Client: Which surface of the target does this nanobody cover?

Consultant: It covers a mostly helical face, with nonpolar side chains bordered by polar and positively charged ones. The target is a flagellar basal body rod protein N-terminal domain-containing protein from Alphaproteobacteria. All structures and binding effects here are computed rather than measured, and may be mistaken.

Client: The target sequence is: MFNDIKILQNMSALASHAEKRHALIAENIANADTPGFKAKDLQPFSEIYKKAAQNGQKIGALEAKVQLMEAGDIASPNGNTVSLEQQTMLAAQTKGEHEMALAVYRKTLEMMKMAIGKNI

The starting nanobody is: QVQLVESGGGMVQPGGSLRLSCAASGFTFSDYPMSWVRRAPGKGPEWVSDIIPGGVMIYYADSVKGRFTISRDNAKNTLYLQMNSLKPEDTALYYCVKWDVYGDEPSLSWGQGTQVTVSS

This is the structural model for those sequences.
């Protein structure tokens, strides 16, 4: 029962995080040719999760920070740090996390409804 | 103080339509999963539909699929149920339900209900 509530909270936070991250990736891709543009990413969900657990806070009370991505070995001559190959891979990963979070949320809520319905 | 106030019920002929509304106050509406539950005369409660934070639908009862649509407007703190192609078996008291998923134990907050009567 406690695990079910924490799963719902965690999956809602993960889905929200994935949506925000996907928007940043889309912005990076749209600016792949913009002189001086620096690729952005969202603070990793695992860091937010660990901090919430350490502080006894709800996961939804912590906001992920927007961070500059590491530039890697080479920036473009115009100062742009976007790698389309990397951004495409991150977009697919983020979509997978979002879809997984929603599927787990749905399943967990279905299980909770069965427990409540039987305890009438 | 959580308040859920349903409206939009009434009498309608078979094949008709109604739109139920639930005005929510006393909590951050956008953070919570919401449901419609109905109670037909002489029967126990039946889960009609669920919607999660962010507006994604996650459940419809088999008896209402294709006819009913759940939605939420987080700016107006309002949950909706659009009911089309109504049948006599849809006659029930319809409740707006909030999932209290962030407390120590899972619980439900219920509205007062709005009556829907489908009859010739």
């Amino acid at each position: 029962m406690f695990n079910d509530i924490k799963i719902l909270q965690n999956m809602s936070a993960l889905a929200s995080h994935a949506e925000k991250r996907h928007a940043l990736i889309a912005e990076n891709i749209a600016n792949a040719d913009t002189p001086g543009f620096k690729a952005k990413d969202l603070q990793p969900f695992s860091e937010i999760y660990k901090k919430a657990a350490q502080n006894g806070q709800k996961i939804g009370a912590l906001e992920a920070k927007v961070q500059l991505m590491e530039a890697g070995d080479i920036a473009s001559p115009n100062g742009n740090t976007v790698s389309l190959e990397q951004q495409t891979m991150l977009a697919a990963q983020t979509k997978g996390e979002h879809e997984m979070a929603l599927a787990v949320y749905r399943k967990t809520l279905e299980m909770m409804k069965m427990a409540i319905g039987k305890n009438i | 103080q959580v308040q859920l106030v349903e409206s939009g019920g009434g009498m309608v002929q078979p094949g008709g339509s109604l739109r139920l509304s639930c005005a929510a106050s006393g909590f951050t509406f956008s953070d919570y999963p919401m449901s419609w539950v109905r109670r037909a005369p002489g029967k126990g409660p039946e889960w009609v539909s669920d919607i999660i934070p962010g507006g994604v639908m996650i459940y419809y009862a088999d008896s209402v699929k294709g006819r009913f649509t759940i939605s939420r407007d987080n700016a107006k703190n309002t949950l909706y149920l659009q009911m089309n192609s109504l049948k006599p078996e849809d006659t029930a008291l319809y409740y707006c339900v909030k999932w209290d998923v962030y407390g120590d134990e899972p619980s439900l907050s219920w509205g007062q209900g709005t009556q829907v009567t489908v009859s010739s």

Consultant: Numbering runs sequentially along each chain, without an antibody scheme. At the start, binder Trp99 rests against target Leu109, Met112, Lys113 and Ile116, and binder Asp50 forms a salt bridge with that lysine. Each trial mutates the nanobody and is compared with the best design so far.

Client: Is valine 101 to threonine, in CDR3, likely to strengthen binding?

Consultant: Yes, likely, and it is kept. Valine lies against target Leu8, while threonine only grazes target Ile5, Leu8 and Gln9. Binder Ile58 also gains contact with target Tyr105. A hydroxyl may suit this partly exposed spot better than a methyl.

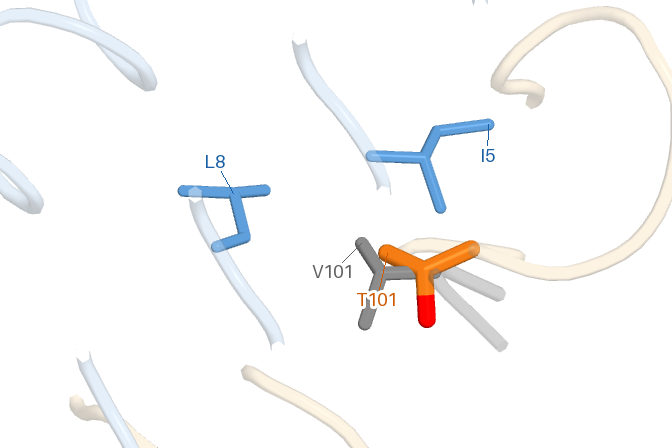
Valine 101 to threonine near target Ile5 and Leu8, with the old side chain gray, the new one orange and target residues blue. In every panel, a dashed line is a polar contact in that particular model; only those that persist from model to model count as bonds in the text.

Client: After glycine 54 to phenylalanine, in CDR2, how well does it bind?

Consultant: Probably far less well, so glycine stays. Glycine has no lasting target contact, and the variant cannot be placed reliably. The loop may be unable to accommodate a ring in this setting.

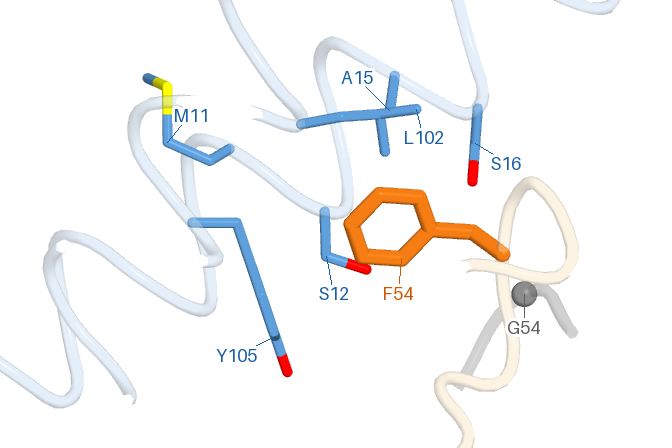
Glycine 54 to phenylalanine, with target Ser12, Ala15, Ser16 and Tyr105.

Client: Is the variant with methionine 57 to tyrosine and aspartate 100 to glycine predicted to bind better?

Consultant: No, predicted worse, and both are dropped. Position 57 in CDR2 holds no steady contact either way, while position 100 in CDR3 goes from none to brushing target Ile5. Contacts elsewhere come and go without explaining the decline.

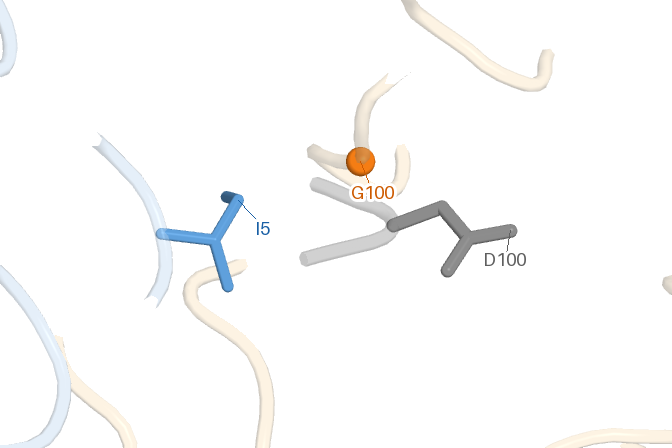
Aspartate 100 to glycine beside target Ile5.

Client: Should isoleucine 52 to aspartate with glycine 54 to phenylalanine be considered a gain-of-binding variant?

Consultant: Yes, the predicted gain is large, and both are kept. The pose shifts. Ile52 lies against target Tyr105; Asp52 retains that contact and hydrogen-bonds to target Ser12. Phe54 now covers target Ser12, Ala13 and Ser16, with a backbone hydrogen bond to Ser12. These small side chains plausibly let a ring lie close to the helix. Since Phe54 alone fares badly, it appears to depend on the change at 52.

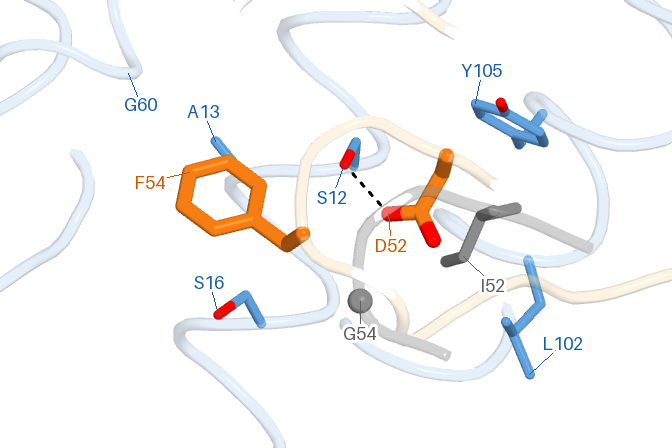
Isoleucine 52 to aspartate and glycine 54 to phenylalanine, with target Ser12, Ala13, Ser16 and Tyr105.

Client: Are aspartate 50 to tryptophan and aspartate 104 to tyrosine likely to strengthen binding?

Consultant: No, they probably weaken it greatly. Asp50 in CDR2 touches target Leu109 and pairs with target Lys113, whereas Asp104 in CDR3 has no regular partner. The variant has no dependable pose. Losing the salt bridge is a plausible cause, though the mutations are not separated.

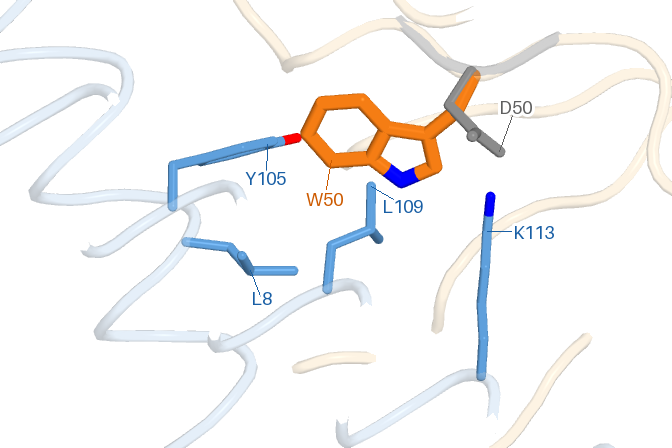
Aspartate 50 to tryptophan, overlaid on the earlier pose near target Leu109 and Lys113.

Client: After aspartate 52 to tryptophan and threonine 101 to methionine, how well does it bind?

Consultant: Probably far less well. Beforehand, Asp52 hydrogen-bonds to target Ser12 and Thr101 rests on target Ile5. Afterwards the binder's placement is uncertain, perhaps because the larger side chains crowd that helix.

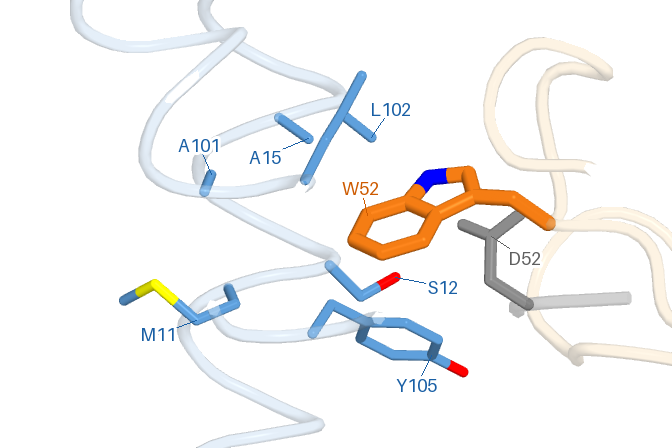
Aspartate 52 to tryptophan, with target Met11, Ser12 and Tyr105.

Client: Is the variant with aspartate 50 to phenylalanine and tryptophan 99 to serine predicted to be the better binder?

Consultant: No, predicted far worse, with no convincing pose. Phenylalanine cannot form the salt bridge to target Lys113, and serine is too small to replace the CDR3 ring across target Leu109, Met112 and Ile116. Either loss could be responsible.

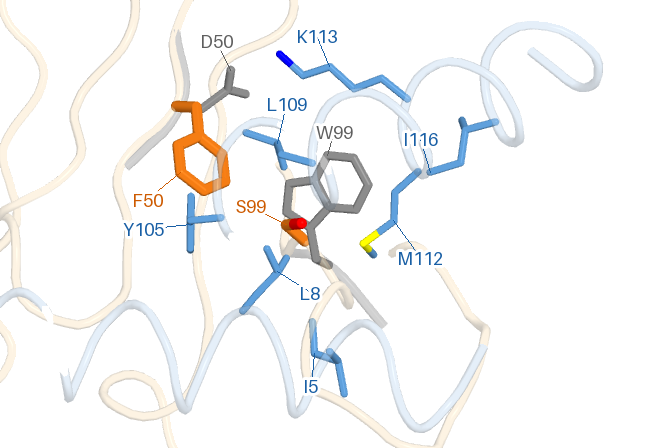
Aspartate 50 to phenylalanine and tryptophan 99 to serine, overlaid on the earlier pose near target Leu109, Met112, Lys113 and Ile116.

Client: Should isoleucine 51 to tryptophan count as a gain of binding?

Consultant: No, a large loss is predicted. Both side chains only skim target Tyr105, and binder Tyr59 loses target Leu109 while other contacts form. That explains little; the bulk may disturb CDR2 itself.

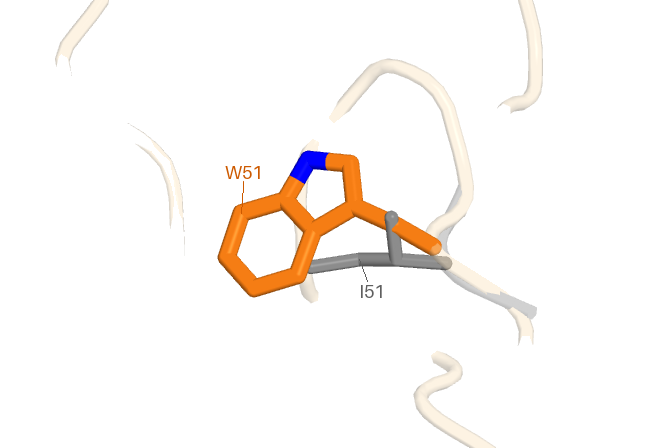
Isoleucine 51 to tryptophan, with no target residue near enough to draw.

Client: Are proline 33 to tyrosine and aspartate 104 to glycine likely to strengthen binding?

Consultant: No, they probably weaken it sharply. Pro33 in CDR1 sits on target Ile5 and Leu8. Tyrosine hydrogen-bonds to target Ser12 and the backbone of Leu8 and Gln9, while Gly104 newly brushes target Met1 and Phe2. However, binder Asp31 loses target Gln9 and Lys58, and binder Pro53 loses target Ser12. The new bonds may come at the expense of the surrounding fit.

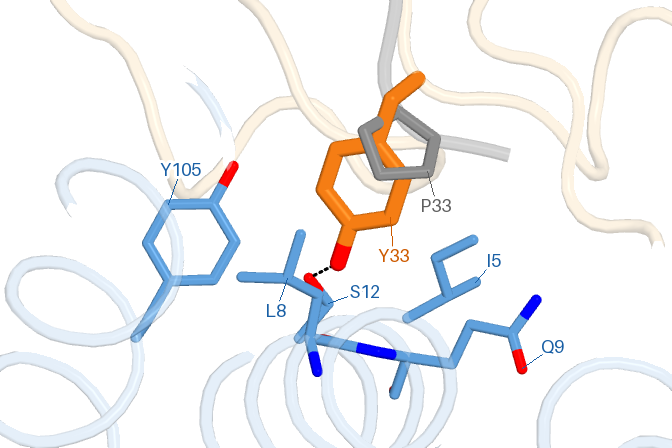
Proline 33 to tyrosine, with target Leu8, Gln9, Ser12 and Tyr105.

Client: After proline 33 to leucine and threonine 101 to valine, how well does it bind?

Consultant: Probably less well. Leu33 gives up target Ile5 and Leu8 for faint contact with target Tyr105 and Leu109, while position 101 stays on Ile5. Binder Asp31 and Phe54 lose their backbone hydrogen bonds. Proline may help shape CDR1, but the valine could also contribute.

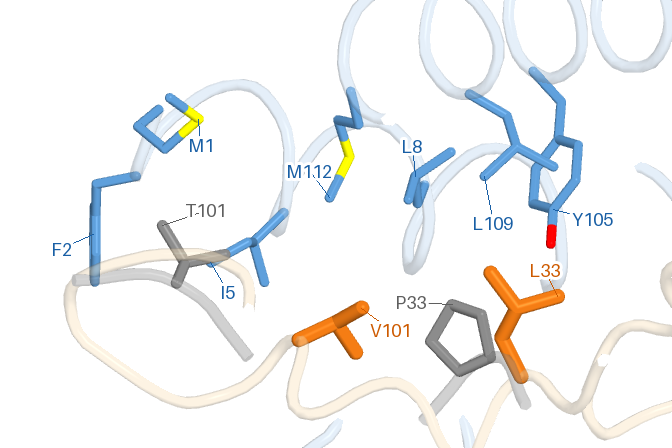
Proline 33 to leucine and threonine 101 to valine, with target Ile5, Leu8, Tyr105 and Leu109.

Client: Is the variant with methionine 57 to phenylalanine and tyrosine 102 to aspartate predicted to bind better?

Consultant: No, predicted comparable, so it is not kept. Phe57 retains methionine's contacts with target Ala101, Leu102 and Tyr105 and adds Ala15. In CDR3, binder position 102 trades a glancing touch on target Met1 for a salt bridge with target Lys58. Binder Tyr59 loses target Tyr105 and Arg106, possibly offsetting that.

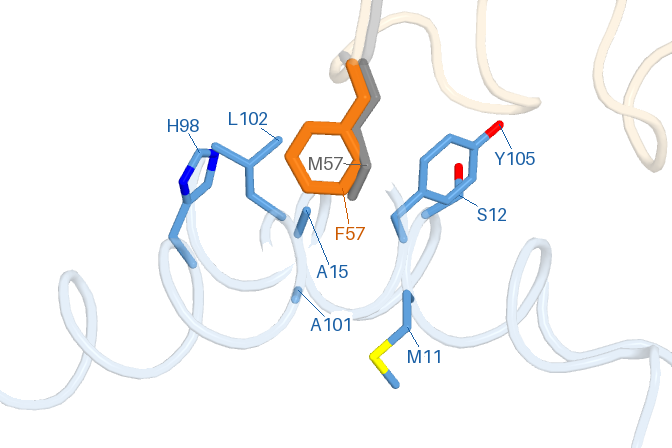
Methionine 57 to phenylalanine, with target Ala15, Ala101, Leu102 and Tyr105.

Client: Should aspartate 52 to tryptophan with tyrosine 59 to phenylalanine be considered a gain-of-binding variant?

Consultant: No, it is predicted to lose heavily, and the pose differs. Trp52 leaves target Ser12 and Tyr105 for Met11, Leu14, Met100 and Val104. Phe59, also in CDR2, leaves target Tyr105, Arg106 and Leu109 for Asn10, Met11, Phe45 and Tyr49. Removing the polar groups may cost the loop its alignment.

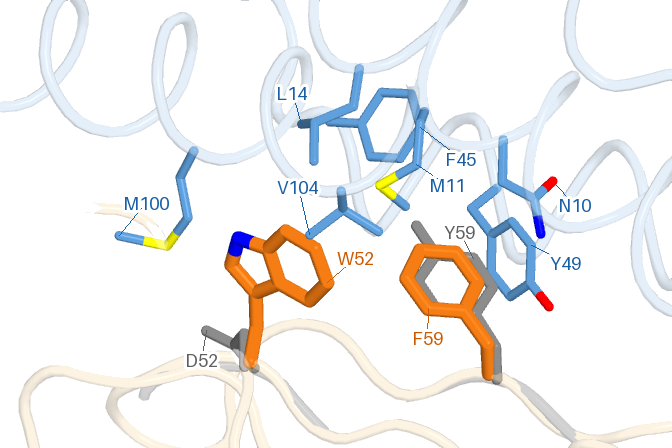
Aspartate 52 to tryptophan and tyrosine 59 to phenylalanine, with the old binder overlaid on the new pose near target Met11, Leu14, Phe45 and Tyr49.

Client: Are methionine 57 to tyrosine and tyrosine 102 to aspartate likely to strengthen binding?

Consultant: Yes, likely, and both enter the best design so far. Tyr57 keeps target Tyr105 and exchanges target Ala101 and Leu102 for Arg106. Binder Asp102 again replaces a faint contact on target Met1 with a salt bridge to target Lys58. Charge pairing may help, but this trial cannot divide the credit.

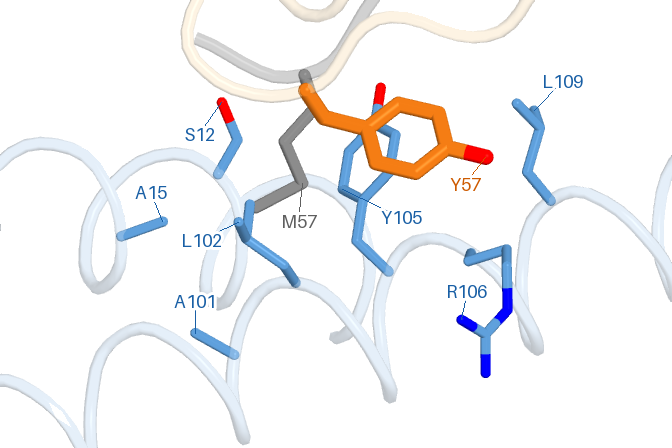
Methionine 57 to tyrosine, with target Leu102, Tyr105 and Arg106.

Client: After changing tyrosine 57 to methionine again, how well does it bind?

Consultant: Probably about as well, and tyrosine stays. Methionine gives up target Arg106 and lies against target Ala15, Ala101, Leu102 and Tyr105. This points toward binder Asp102 for the preceding gain, although it brings no net benefit alongside Phe57.

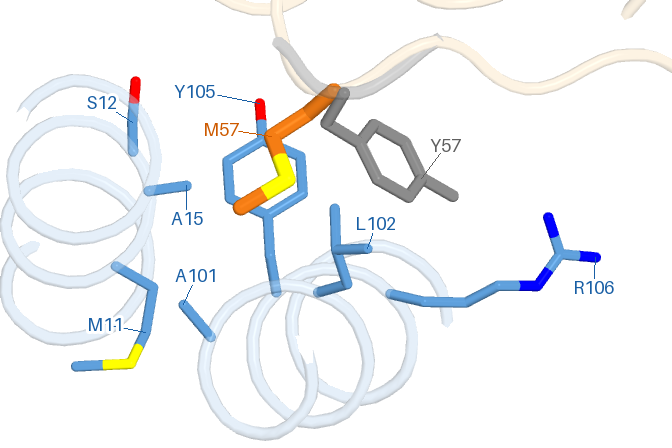
Tyrosine 57 to methionine, with target Ala15, Leu102, Tyr105 and Arg106.

Client: Is the variant with aspartate 50 to asparagine and phenylalanine 54 to serine predicted to be the better binder?

Consultant: No, predicted far worse, and its pose is unresolved. Asparagine lacks the charge that pairs with target Lys113, and serine lacks the ring covering target Ser12, Ala13 and Ser16. Either or both could matter.

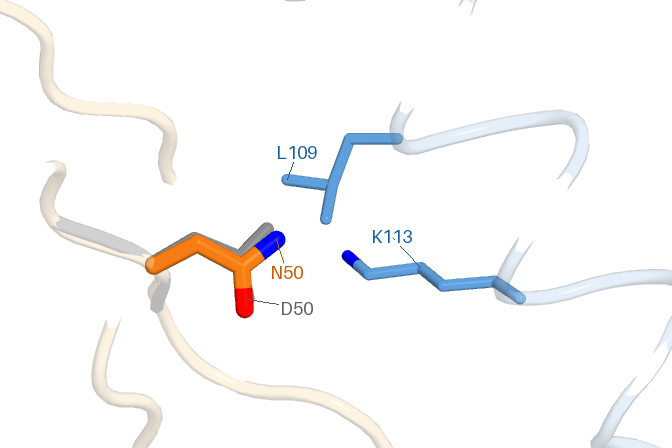
Aspartate 50 to asparagine, overlaid on the earlier pose near target Leu109 and Lys113.

Client: Should aspartate 100 to glycine, by itself, count as a gain of binding?

Consultant: Yes, a gain is predicted, and it is kept. Aspartate has no stable contact, and glycine only grazes target Ile5. Elsewhere, binder Asp31 regains its backbone hydrogen bond to target Gln9, and binder Tyr32 and Pro33 settle on target Ile5 and Leu8, although binder Asp102 loses its salt bridge. Removing the side chain may let CDR1 approach. The earlier decline with Gly100 and Tyr57 suggests this depends on the surrounding sequence.

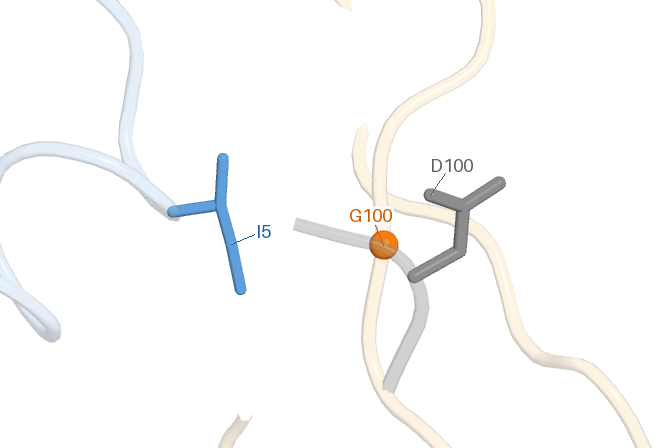
Aspartate 100 to glycine, with target Ile5.

Client: Is tyrosine 32 to asparagine likely to strengthen binding?

Consultant: No, probably neutral, so tyrosine remains. Asparagine loses the contact with target Ile5, suggesting that this CDR1 ring contributes little.

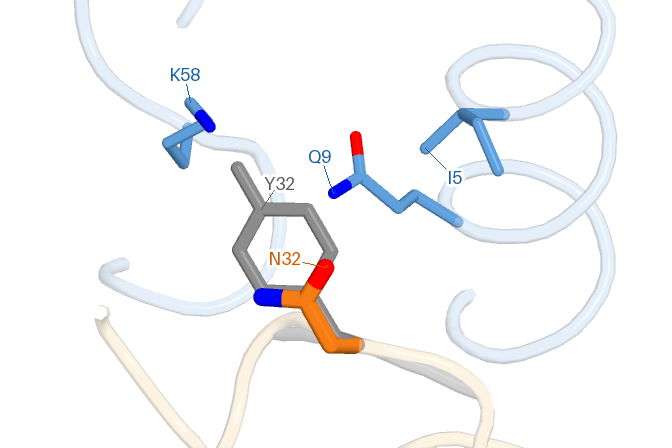
Tyrosine 32 to asparagine, with target Ile5, Gln9 and Lys58.

Client: After aspartate 31 to tryptophan and aspartate 50 to glutamine, how well does it bind?

Consultant: Probably far less well. Trp31 preserves the backbone hydrogen bond to target Gln9 and the contact with target Lys58. Gln50 still touches target Leu109 but loses the salt bridge to Lys113. That is the likelier cause, though it is not isolated.

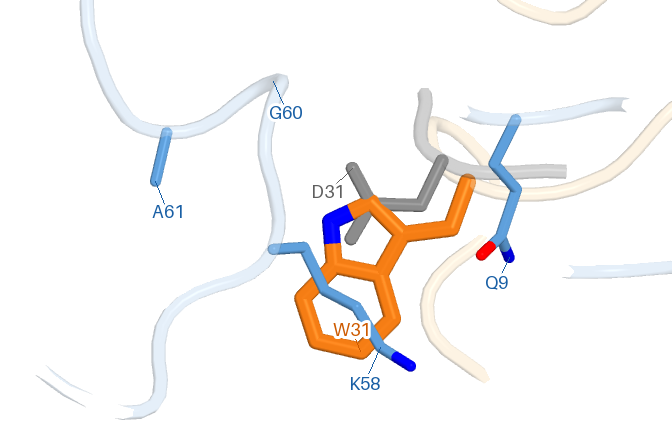
Aspartate 31 to tryptophan, with target Gln9 and Lys58.

Client: Is the phenylalanine 54 to histidine variant predicted to bind better?

Consultant: No, predicted comparable, and phenylalanine stays. Histidine loses target Gly60 but still covers target Ser12, Ala13 and Ser16 and keeps the backbone hydrogen bond. Either flat ring seems to serve.

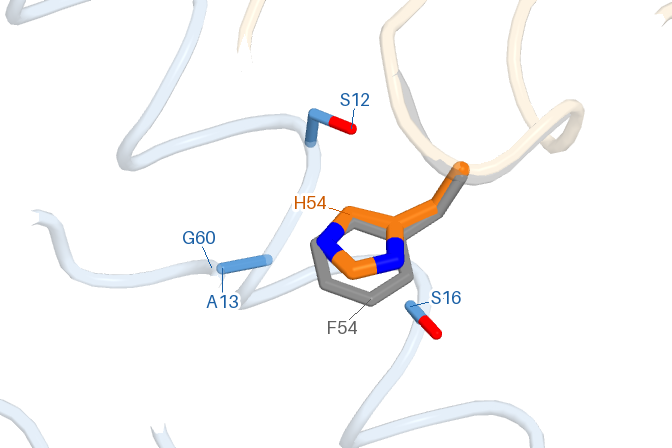
Phenylalanine 54 to histidine, with target Ser12, Ala13, Ser16 and Gly60.

Client: Which design is best overall?

Consultant: The one carrying Asp52, Phe54, Tyr57, Gly100, Thr101 and Asp102. It is predicted to bind far better than the start, with a confidently modelled interface. Its sequence is: QVQLVESGGGMVQPGGSLRLSCAASGFTFSDYPMSWVRRAPGKGPEWVSDIDPFGVYIYYADSVKGRFTISRDNAKNTLYLQMNSLKPEDTALYYCVKWGTDGDEPSLSWGQGTQVTVSS

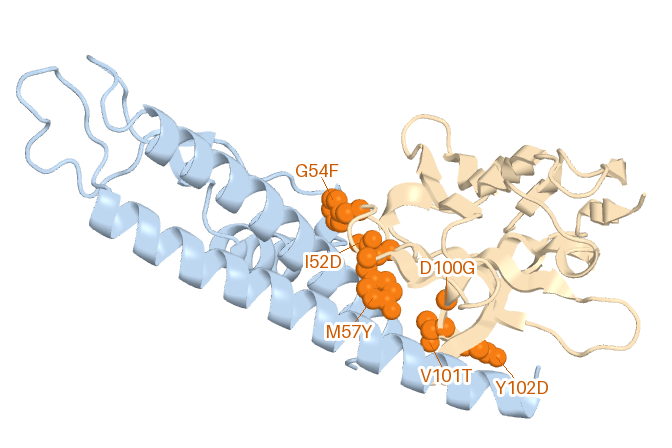
The final complex, with the target pale blue, the binder pale orange and side chains that differ from the start as orange spheres.

Client: What does this target want from a binder?

Consultant: The predictions favor two main patches. In one, binder Asp50 supplies a negative charge for target Lys113, while the large ring of binder Trp99 covers target Leu109, Met112 and Ile116, though both are only ever replaced alongside another mutation. In the other, binder Asp52 hydrogen-bonds to target Ser12, and a flat ring at binder position 54 lies over target Ser12, Ala13 and Ser16.

On the binder, they also favor compact Pro33, Gly100 and Thr101 facing target Ile5 and Leu8, and possibly aspartate at 102. Positions 32 and 57 tolerate some variation. They disfavor removing the charge at 50, tryptophan at 50, 51 or 52, larger residues at 33, and phenylalanine at 54 while 52 is still isoleucine.